# Replacing side chains in a minibinder against a YncE family protein

A phenylalanine stands out at this binding site: it sits in a helix, while nearly all the other residues there lie in strands. The target is a YncE family protein from unclassified Candidatus Altiarchaeales, possibly a single domain of it, and the binder is a 64-residue miniprotein.

Target sequence: MDLHDPTNPKHIATARGAGYPNFLDGATGVTVDGKYAYVVAMYDNSLTIFDISDPTAPLYVGNVHCIGSPSYLEGASWIDVSGGYAYVTSARDNALSVFDVSDPSDPTLVDTIHGAGAPNFLKGAWSVDVSGGYVYVASFEDASLSVFKVITK

Starting binder: LLEPFDEREIEVTFPDPAEAAPTRVYLDGRLIFESEPVRSEEALYEAINEAVRAVRRVLDAERQ

The predicted pose of the binder on its target:
């Protein structure tokens, strides 16, 4: 019984379901920014976005899912959202991927960094935190903590 | 969009839970974070998240 799903049982709406349309199998990380919730799901290899203006009735808005190129979302594990961008680590694709989510109905990939061992050391990328124009990623299989500077192009 | 930030040396230990050892983070050789001993995979993932936040906090403070 997944109490994190907002569309069902008990007293609140719970969104759930593997695969299309919600892509929530193995949900591991969630963050809220404004009226949107951004959910990553490890077994559906996905980022799904919900409008939670009414938290008792979350509404699906958008999704991206991918294994390998181009979005590198296999094993999506953690997420942080800042400045209209979502930063997602994917433990099985050994990646940090960045999506423009300024239009939550159409998340679009804007960057990805991936690769086990040198030079990126992203094997098992698990945790991400974003602050002050910097992105911090821990990758437990490479025993590394990486920092990236956000630059606009 | 992202450029590696290589100005500081960050070393981490992410132990096997069978070792019951803490997660540690060093910044330029200085210990800045040490968890409780890690005894399960769940505790490891929590310590990894804490390690990331510790580095973020220290570096944010230095830029203030």
């Amino acid at each position: 019984m997944d109490l994190h799903d907002p569309t069902n049982p008990k007293h609140i709406a719970t969104a759930r379901g593997a695969g299309y349309p919600n892509f929530l199998d193995g949900a591991t990380g969630v963050t809220v920014d404004g009226k949107y919730a951004y959910v990553v799901a490890m077994y559906d290899n996905s980022l799904t976005i919900f409008d939670i203006s009414d938290p008792t009735a979350p509404l699906y808005v958008g999704n991206v899912h991918c294994i390998g190129s181009p979005s590198y979302l296999e094993g999506a594990s953690w997420i942080d959202v800042s400045g209209g961008y979502a930063y997602v680590t994917s433990a099985r694709d050994n990646a940090l991927s960045v999506f423009d989510v300024s239009d939550p109905s159409d998340p679009t990939l804007v960057d990805t960094i991936h690769g086990a061992g040198a030079p990126n050391f992203l094997k098992g990328a698990w945790s991400v935190d974003v602050s002050g124009g910097y992105v911090y990623v821990a990758s437990f299989e490479d025993a590394s903590l990486s920092v990236f500077k956000v630059i606009t192009k | 969009l992202l450029e590696p930030f290589d100005e500081r040396e960050i070393e981490v230990t992410f132990p096997d839970p069978a070792e019951a050892a803490p997660t540690r983070v060093y910044l330029d050789g200085r210990l800045i974070f040490e968890s409780e001993p890690v005894r399960s995979e769940e505790a490891l993932y929590e310590a990894i998240n804490e390690a990331v936040r510790a580095v973020r906090r220290v570096l944010d403070a230095e830029r203030q």

All structures and effects described here come from computation, and none was measured in an experiment. Each variant makes one replacement in the binder and is compared with the working design, the best one so far.

## Arginine 56 to leucine

Q: Is predicted binding gained or reduced when arginine 56 is changed to leucine?

A: Reduced, by a large margin. Arg56, in the binder's first helix, forms a salt bridge with the target's Asp129 and lies against its Ser131 and Tyr136. With leucine, the binder cannot be placed reliably on the target, so there are no new contacts to read. A shorter, uncharged side chain cannot pair with aspartate, which is the likely cause.

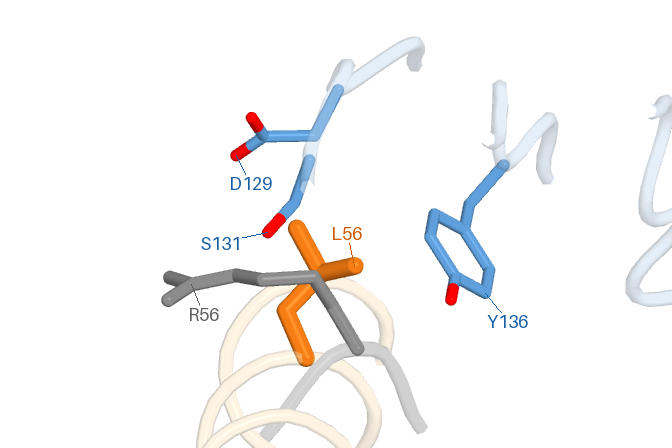
Arginine 56 to leucine beside target Asp129, Ser131 and Tyr136, with the old side chain in gray, the new one in orange and the target's residues in blue. These views use one predicted model apiece and draw its polar contacts as dashes; only those that persist from model to model count as bonds in the text.

## Phenylalanine 14 to methionine

Q: Does changing phenylalanine 14 to methionine help or hurt predicted binding?

A: It hurts. Phe14, in a binder loop, rests against the target's Ala138, Ser139, Phe140 and Ala143. Methionine keeps most of these neighbours but trades Ala138 for Ser144. Elsewhere, binder Ile48 picks up Ala138, while binder Val12 loses Ala143. Methionine is hydrophobic too, but its flexible chain probably fills this patch less well than a flat ring.

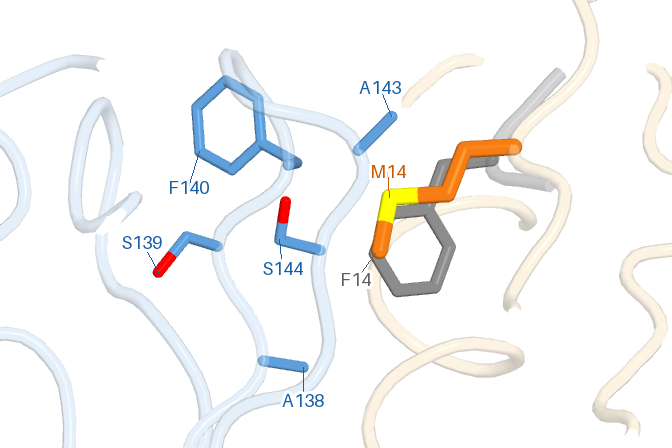
Phenylalanine 14 to methionine, with target Ala138, Ser139, Phe140, Ala143 and Ser144.

## Aspartate 60 to valine

Q: Claim: the aspartate 60 to valine variant and the working design are predicted to bind about equally. True or false?

A: False; the variant is predicted to bind worse. Asp60, one helical turn beyond Arg56, makes a hydrogen bond to the target's Ser131. Valine only grazes Ser131 and the target's Tyr136. Its side chain cannot accept a hydrogen bond, so it seems to give up a polar contact for very little packing.

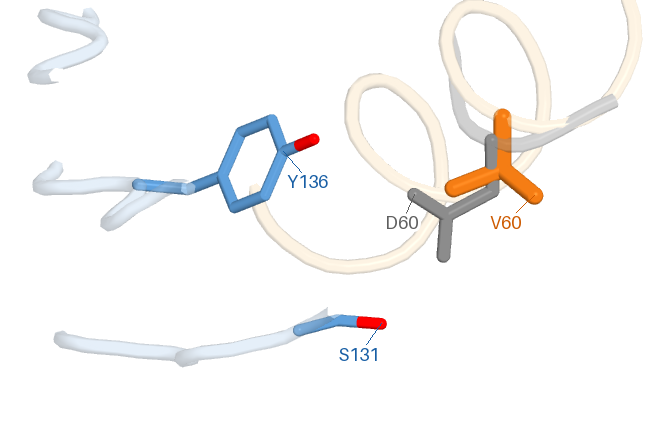
Aspartate 60 to valine, with target Ser131 and Tyr136.

## Arginine 56 to glutamine

Q: Is the binder improved by changing arginine 56 to glutamine?

A: It appears not; predicted binding worsens sharply. The modelled complex becomes too uncertain to show what takes the place of arginine's contacts with target Asp129, Ser131 and Tyr136. Glutamine can donate hydrogen bonds, but it is neutral and shorter than arginine, which suggests that polarity alone is not enough here.

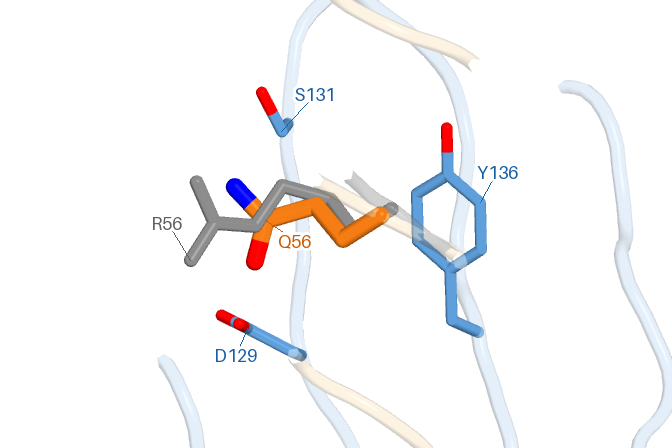
Arginine 56 to glutamine, with target Asp129, Ser131 and Tyr136.

## Leucine 1 to isoleucine

Q: For the leucine 1 to isoleucine variant, in which direction, if any, does predicted binding move?

A: In neither; it stays about the same. Leu1 begins the binder's first strand and touches the target's Tyr85, Val98 and Asp111. Its backbone forms hydrogen bonds with Asp111 and with the backbone of target Ile151. Isoleucine keeps those bonds and the contact with Tyr85, but the rest of the packing goes, apparently at little cost.

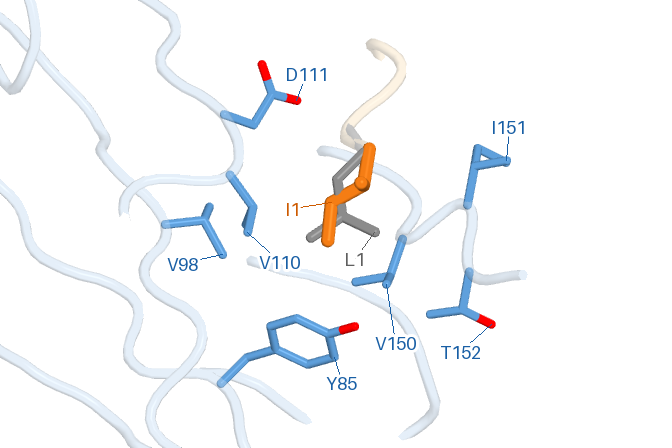
Leucine 1 to isoleucine, with target residues including Tyr85, Val98, Asp111 and Ile151.

## Leucine 1 to methionine

Q: Pick the word for the predicted binding of the leucine 1 to methionine variant: stronger or weaker?

A: Stronger. Methionine keeps the backbone pairing with target Ile151, yet gives up leucine's packing against Tyr85, Val98 and Asp111, along with the hydrogen bond to Asp111. The contacts do not explain the gain, though they again suggest that leucine's packing is dispensable. Met1 is carried into the working design.

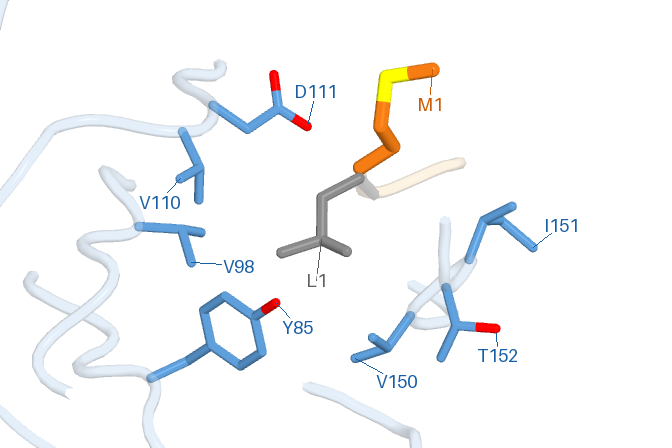
Leucine 1 to methionine, with target residues including Tyr85, Val98, Asp111 and Ile151.

## Phenylalanine 14 to asparagine

Q: With phenylalanine 14 changed to asparagine, is binding expected to be gained or reduced?

A: Greatly reduced. Phenylalanine covers the largely nonpolar patch around the target's Ala138, Phe140 and Ala143, and with asparagine no dependable binding arrangement emerges. A small amide offers little hydrophobic surface and needs hydrogen-bond partners when buried, which may be why it fares worse than methionine.

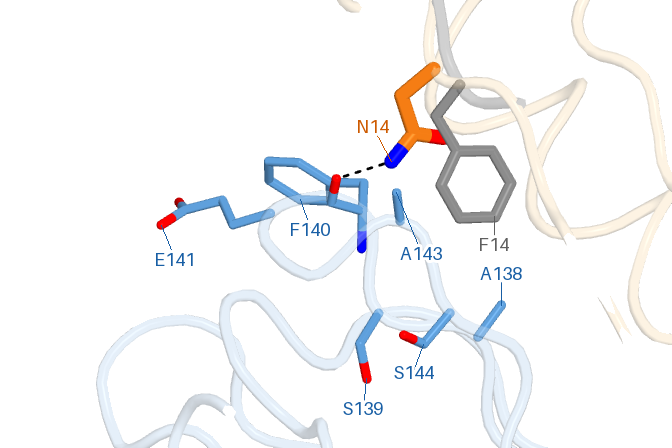
Phenylalanine 14 to asparagine, with target residues including Ala138, Phe140 and Ala143.

## Aspartate 60 to lysine

Q: Is changing aspartate 60 to lysine predicted to help or hurt?

A: To hurt, and badly. Aspartate holds a hydrogen bond with the target's Ser131, whereas the lysine variant's position on the target is left in doubt. Lysine cannot act as an acceptor in the same way. It also puts a positive charge near the binder's own Arg56 and Arg63, which could make the loss larger than with valine.

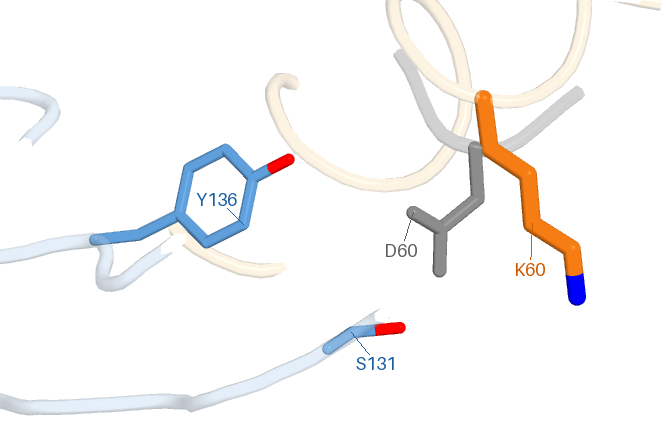
Aspartate 60 to lysine, with target Ser131 and Tyr136.

## Aspartate 60 to proline

Q: Claim: changing aspartate 60 to proline leaves predicted binding about equal to that of the working design. True or false?

A: False; the variant is predicted to bind far worse. No trustworthy complex is obtained. Proline removes the group that bonds to target Ser131, and it lacks the backbone NH that a helix needs. It may therefore also distort the stretch that presents binder Arg56 and Arg63 to the target.

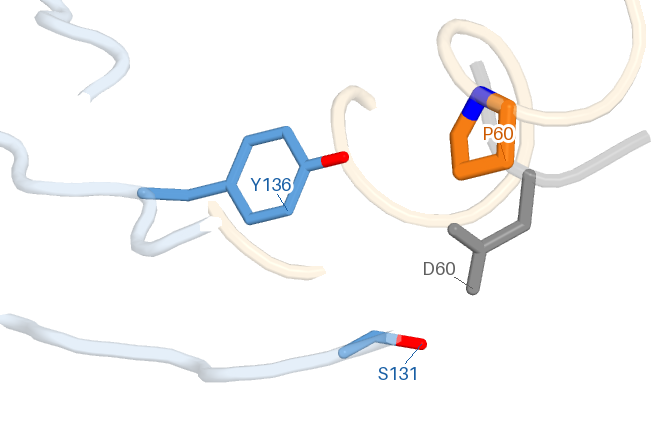
Aspartate 60 to proline, with the variant laid onto the earlier design's pose beside target Ser131 and Tyr136.

## Arginine 56 to glutamate

Q: Does changing arginine 56 to glutamate improve the binder?

A: It appears not; computed binding falls steeply. Glutamate still lies against the target's Ser131 and Tyr136, and even adds a hydrogen bond to Ser131. However, the salt bridge gives way to a negative charge close to target Asp129, and binder Val52 loses its contact with that residue. The new bond seems a poor return for exchanging attraction for repulsion.

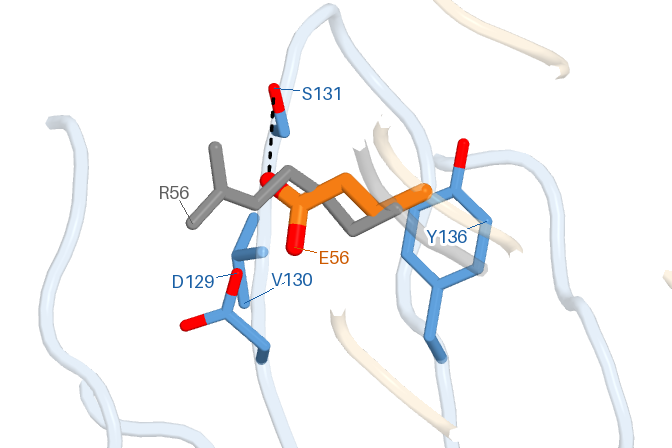
Arginine 56 to glutamate, with target Asp129, Val130, Ser131 and Tyr136.

## Glutamate 3 to glutamine

Q: Indicate the direction of any change in predicted binding for the glutamate 3 to glutamine variant.

A: There is no clear change. Glu3, in the binder's first strand, pairs backbone to backbone with the target's Lys149 and touches its Ile151. Glutamine keeps the pairing and loses the contact with Ile151. The main chain probably does the work here, which would explain why removing the charge matters so little.

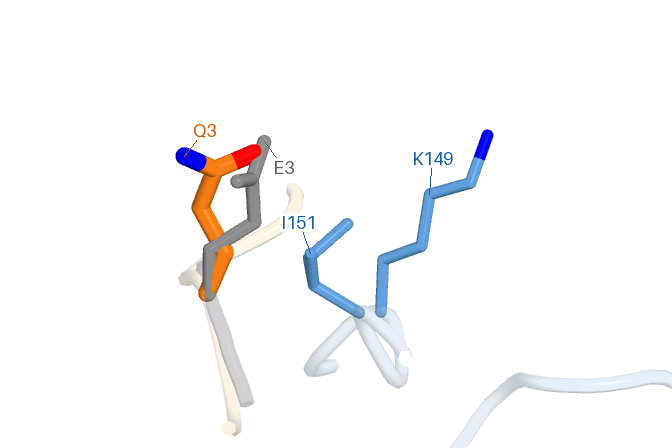
Glutamate 3 to glutamine, with target Lys149 and Ile151.

## Isoleucine 48 to valine

Q: Stronger or weaker: which describes the predicted binding of the isoleucine 48 to valine variant?

A: Weaker. Both side chains reach the target's Phe140 from the binder's first helix, so the differences lie nearby. Binder Phe14 shifts from target Ala138 to Ser144, binder Val12 loses Ala143, and binder Val52 loses Asp129. Valine is just one carbon smaller, but that carbon may help hold the surrounding hydrophobic cluster in place.

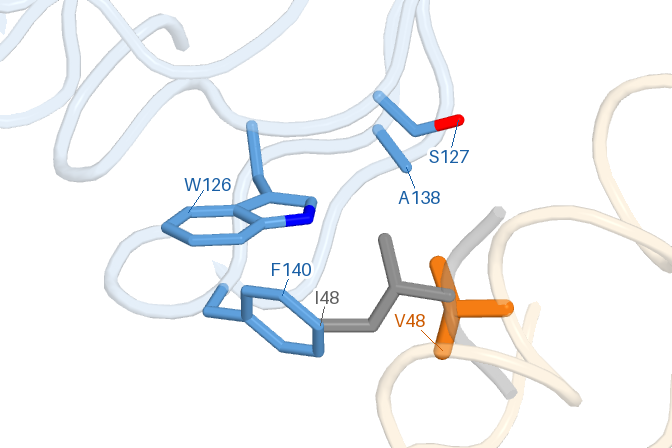
Isoleucine 48 to valine, with target Trp126, Ser127, Ala138 and Phe140.

## Valine 55 to histidine

Q: Is modelled binding gained or reduced on changing valine 55 to histidine?

A: Reduced, and heavily. Val55 sits on the binder's first helix, against the target's Tyr136 and Leu145. The histidine variant finds no convincing placement on the target. A bigger, more polar ring is plausibly a poor fit for a hydrophobic space that suits valine, although size and polarity cannot be separated here.

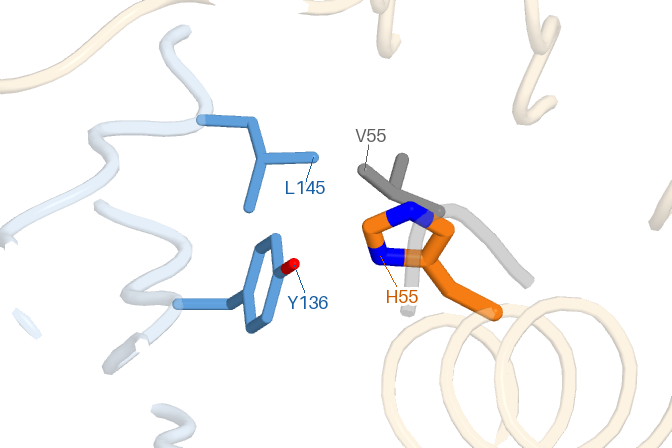
Valine 55 to histidine, with target Tyr136 and Leu145.

## Phenylalanine 5 to aspartate

Q: Should changing phenylalanine 5 to aspartate help or hurt, by prediction?

A: It helps. Phe5, in the loop after the binder's first strand, touches the target's Tyr134, Val147 and Phe148 and forms a backbone hydrogen bond with Val147. Aspartate keeps that bond and the contact with Val147, but leaves both aromatic neighbours. No new contact accounts for the improvement, so the safer inference is only that this position does not need a ring. Asp5 joins Met1 in the working design.

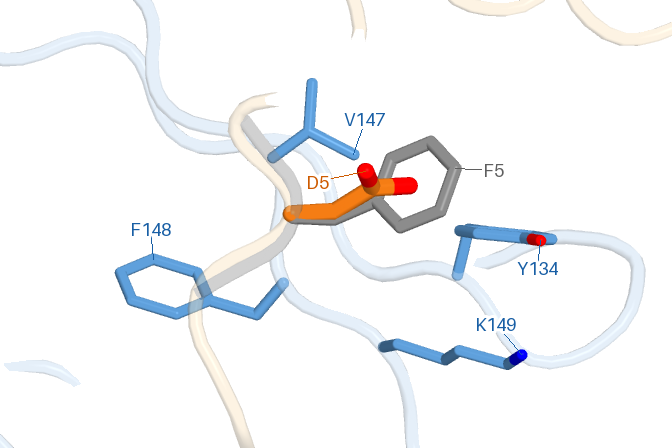
Phenylalanine 5 to aspartate, with target Tyr134, Val147, Phe148 and Lys149.

## Asparagine 49 to histidine

Q: Claim: the asparagine 49 to histidine variant matches the working design in predicted binding. True or false?

A: False; the variant is predicted to bind better. In the working design, Asn49 of the first helix touches the target's Trp78 and makes a hydrogen bond to its Ser127. Histidine keeps both and also settles against target Trp126 and Ser127. Its ring seems to suit both sides of this spot, with a flat face for the tryptophans and a nitrogen for the serine. His49 is carried forward with Met1 and Asp5.

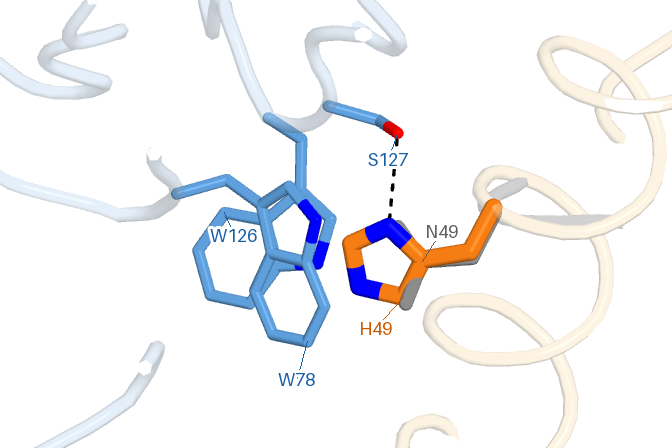
Asparagine 49 to histidine, with target Trp78, Trp126 and Ser127.

## Phenylalanine 14 to glycine

Q: Is the design improved by changing phenylalanine 14 to glycine?

A: It appears not; predicted binding is much poorer. Phe14 meets the target's Ala138, Phe140 and Ala143, while glycine keeps no lasting contact with the target. Binder Leu59 newly touches target Tyr136, which does not make up the difference. Together with methionine and asparagine, this points to a need for hydrophobic bulk at position 14.

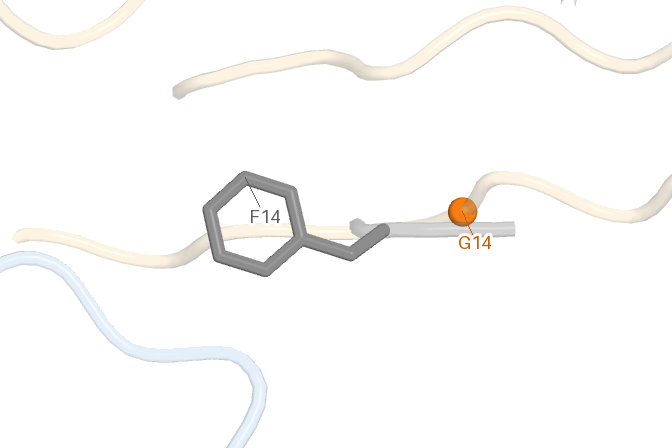
Phenylalanine 14 to glycine, with the old binder laid onto the new pose and no target residue near enough to be drawn.

## Histidine 49 to phenylalanine

Q: Which way, if at all, does predicted binding move for the histidine 49 to phenylalanine variant?

A: Downward, and a long way. Phenylalanine touches the target's Trp78, Trp126 and Ser127 as histidine does, but cannot form the hydrogen bond to Ser127. Binder Ile48 also loses target Trp126, and binder Val52 loses Asp129. Asparagine and histidine both make the bond, so a ring seems useful here only if it keeps a polar atom and leaves its neighbours undisturbed.

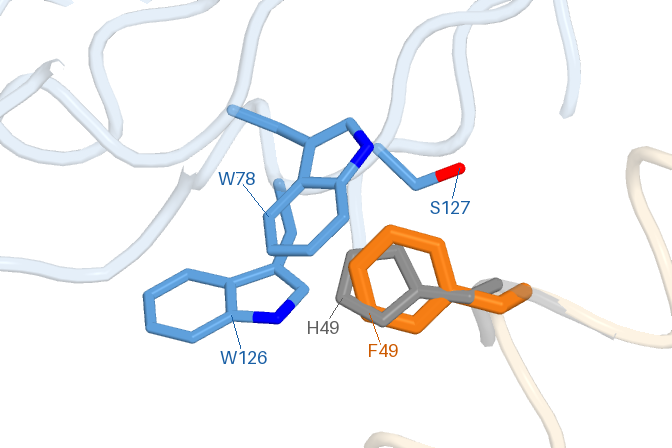
Histidine 49 to phenylalanine, with target Trp78, Trp126 and Ser127.

## Arginine 56 to tyrosine

Q: Choose the word for the predicted binding of the arginine 56 to tyrosine variant: stronger or weaker?

A: Far weaker. Tyrosine reaches the target's Asp129, Ser131 and Tyr136, but forms no salt bridge, and binder Val52 slips away from target Leu145. Leucine, glutamine, glutamate and tyrosine all lack a positive charge, which is the simplest explanation for their shared result.

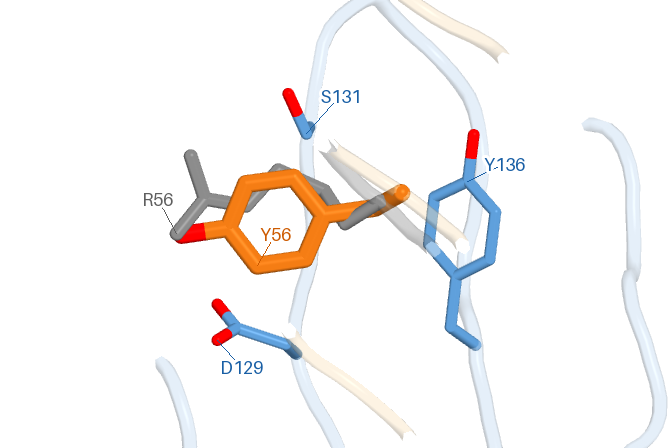
Arginine 56 to tyrosine, with target Asp129, Ser131 and Tyr136.

## The final design

The best design carries leucine 1 to methionine, phenylalanine 5 to aspartate and asparagine 49 to histidine. It is predicted to bind far better than the starting binder, and its interface is modelled with confidence.

Final binder: MLEPDDEREIEVTFPDPAEAAPTRVYLDGRLIFESEPVRSEEALYEAIHEAVRAVRRVLDAERQ

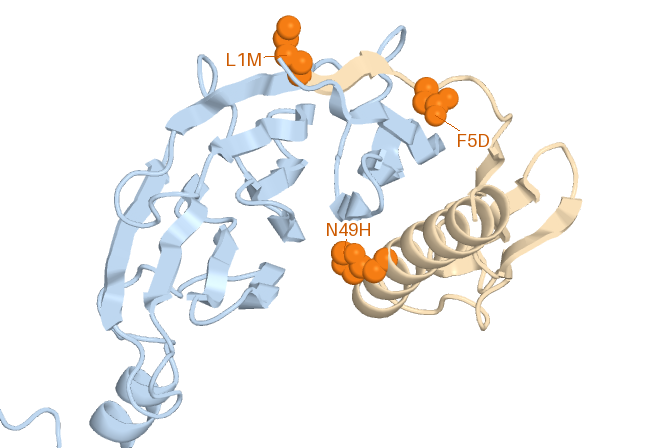
The whole final complex, with the target in pale blue, the binder in pale orange and the side chains that differ from the start as orange spheres.

## What this target wants from a binder

The predictions favor a helix with polar side chains matched to specific partners. These are arginine at binder position 56 for the target's Asp129, aspartate at 60 for its Ser131, and histidine at 49 for its Ser127 and the neighbouring Trp78 and Trp126.

They also favor closely fitted hydrophobic residues: phenylalanine at 14 and isoleucine at 48 around the target's Phe140, and valine at 55 against its Tyr136 and Leu145. Binder Leu2, Ile10, Val12, Tyr45, Val52 and Arg63 add further contacts, but their preferences are untested.

The binder's N-terminal stretch is more tolerant, with backbone pairing to target Val147, Lys149 and Ile151 persisting through the replacements. Methionine at 1 and aspartate at 5 are favored for reasons the contacts leave open, and glutamate or glutamine serves at 3.

The changes to avoid, by these predictions, are removing or reversing the charge at 56, losing the hydrogen bond at 49 or 60, giving up the ring at 14, shortening the side chain at 48, and putting a bulky polar residue at 55.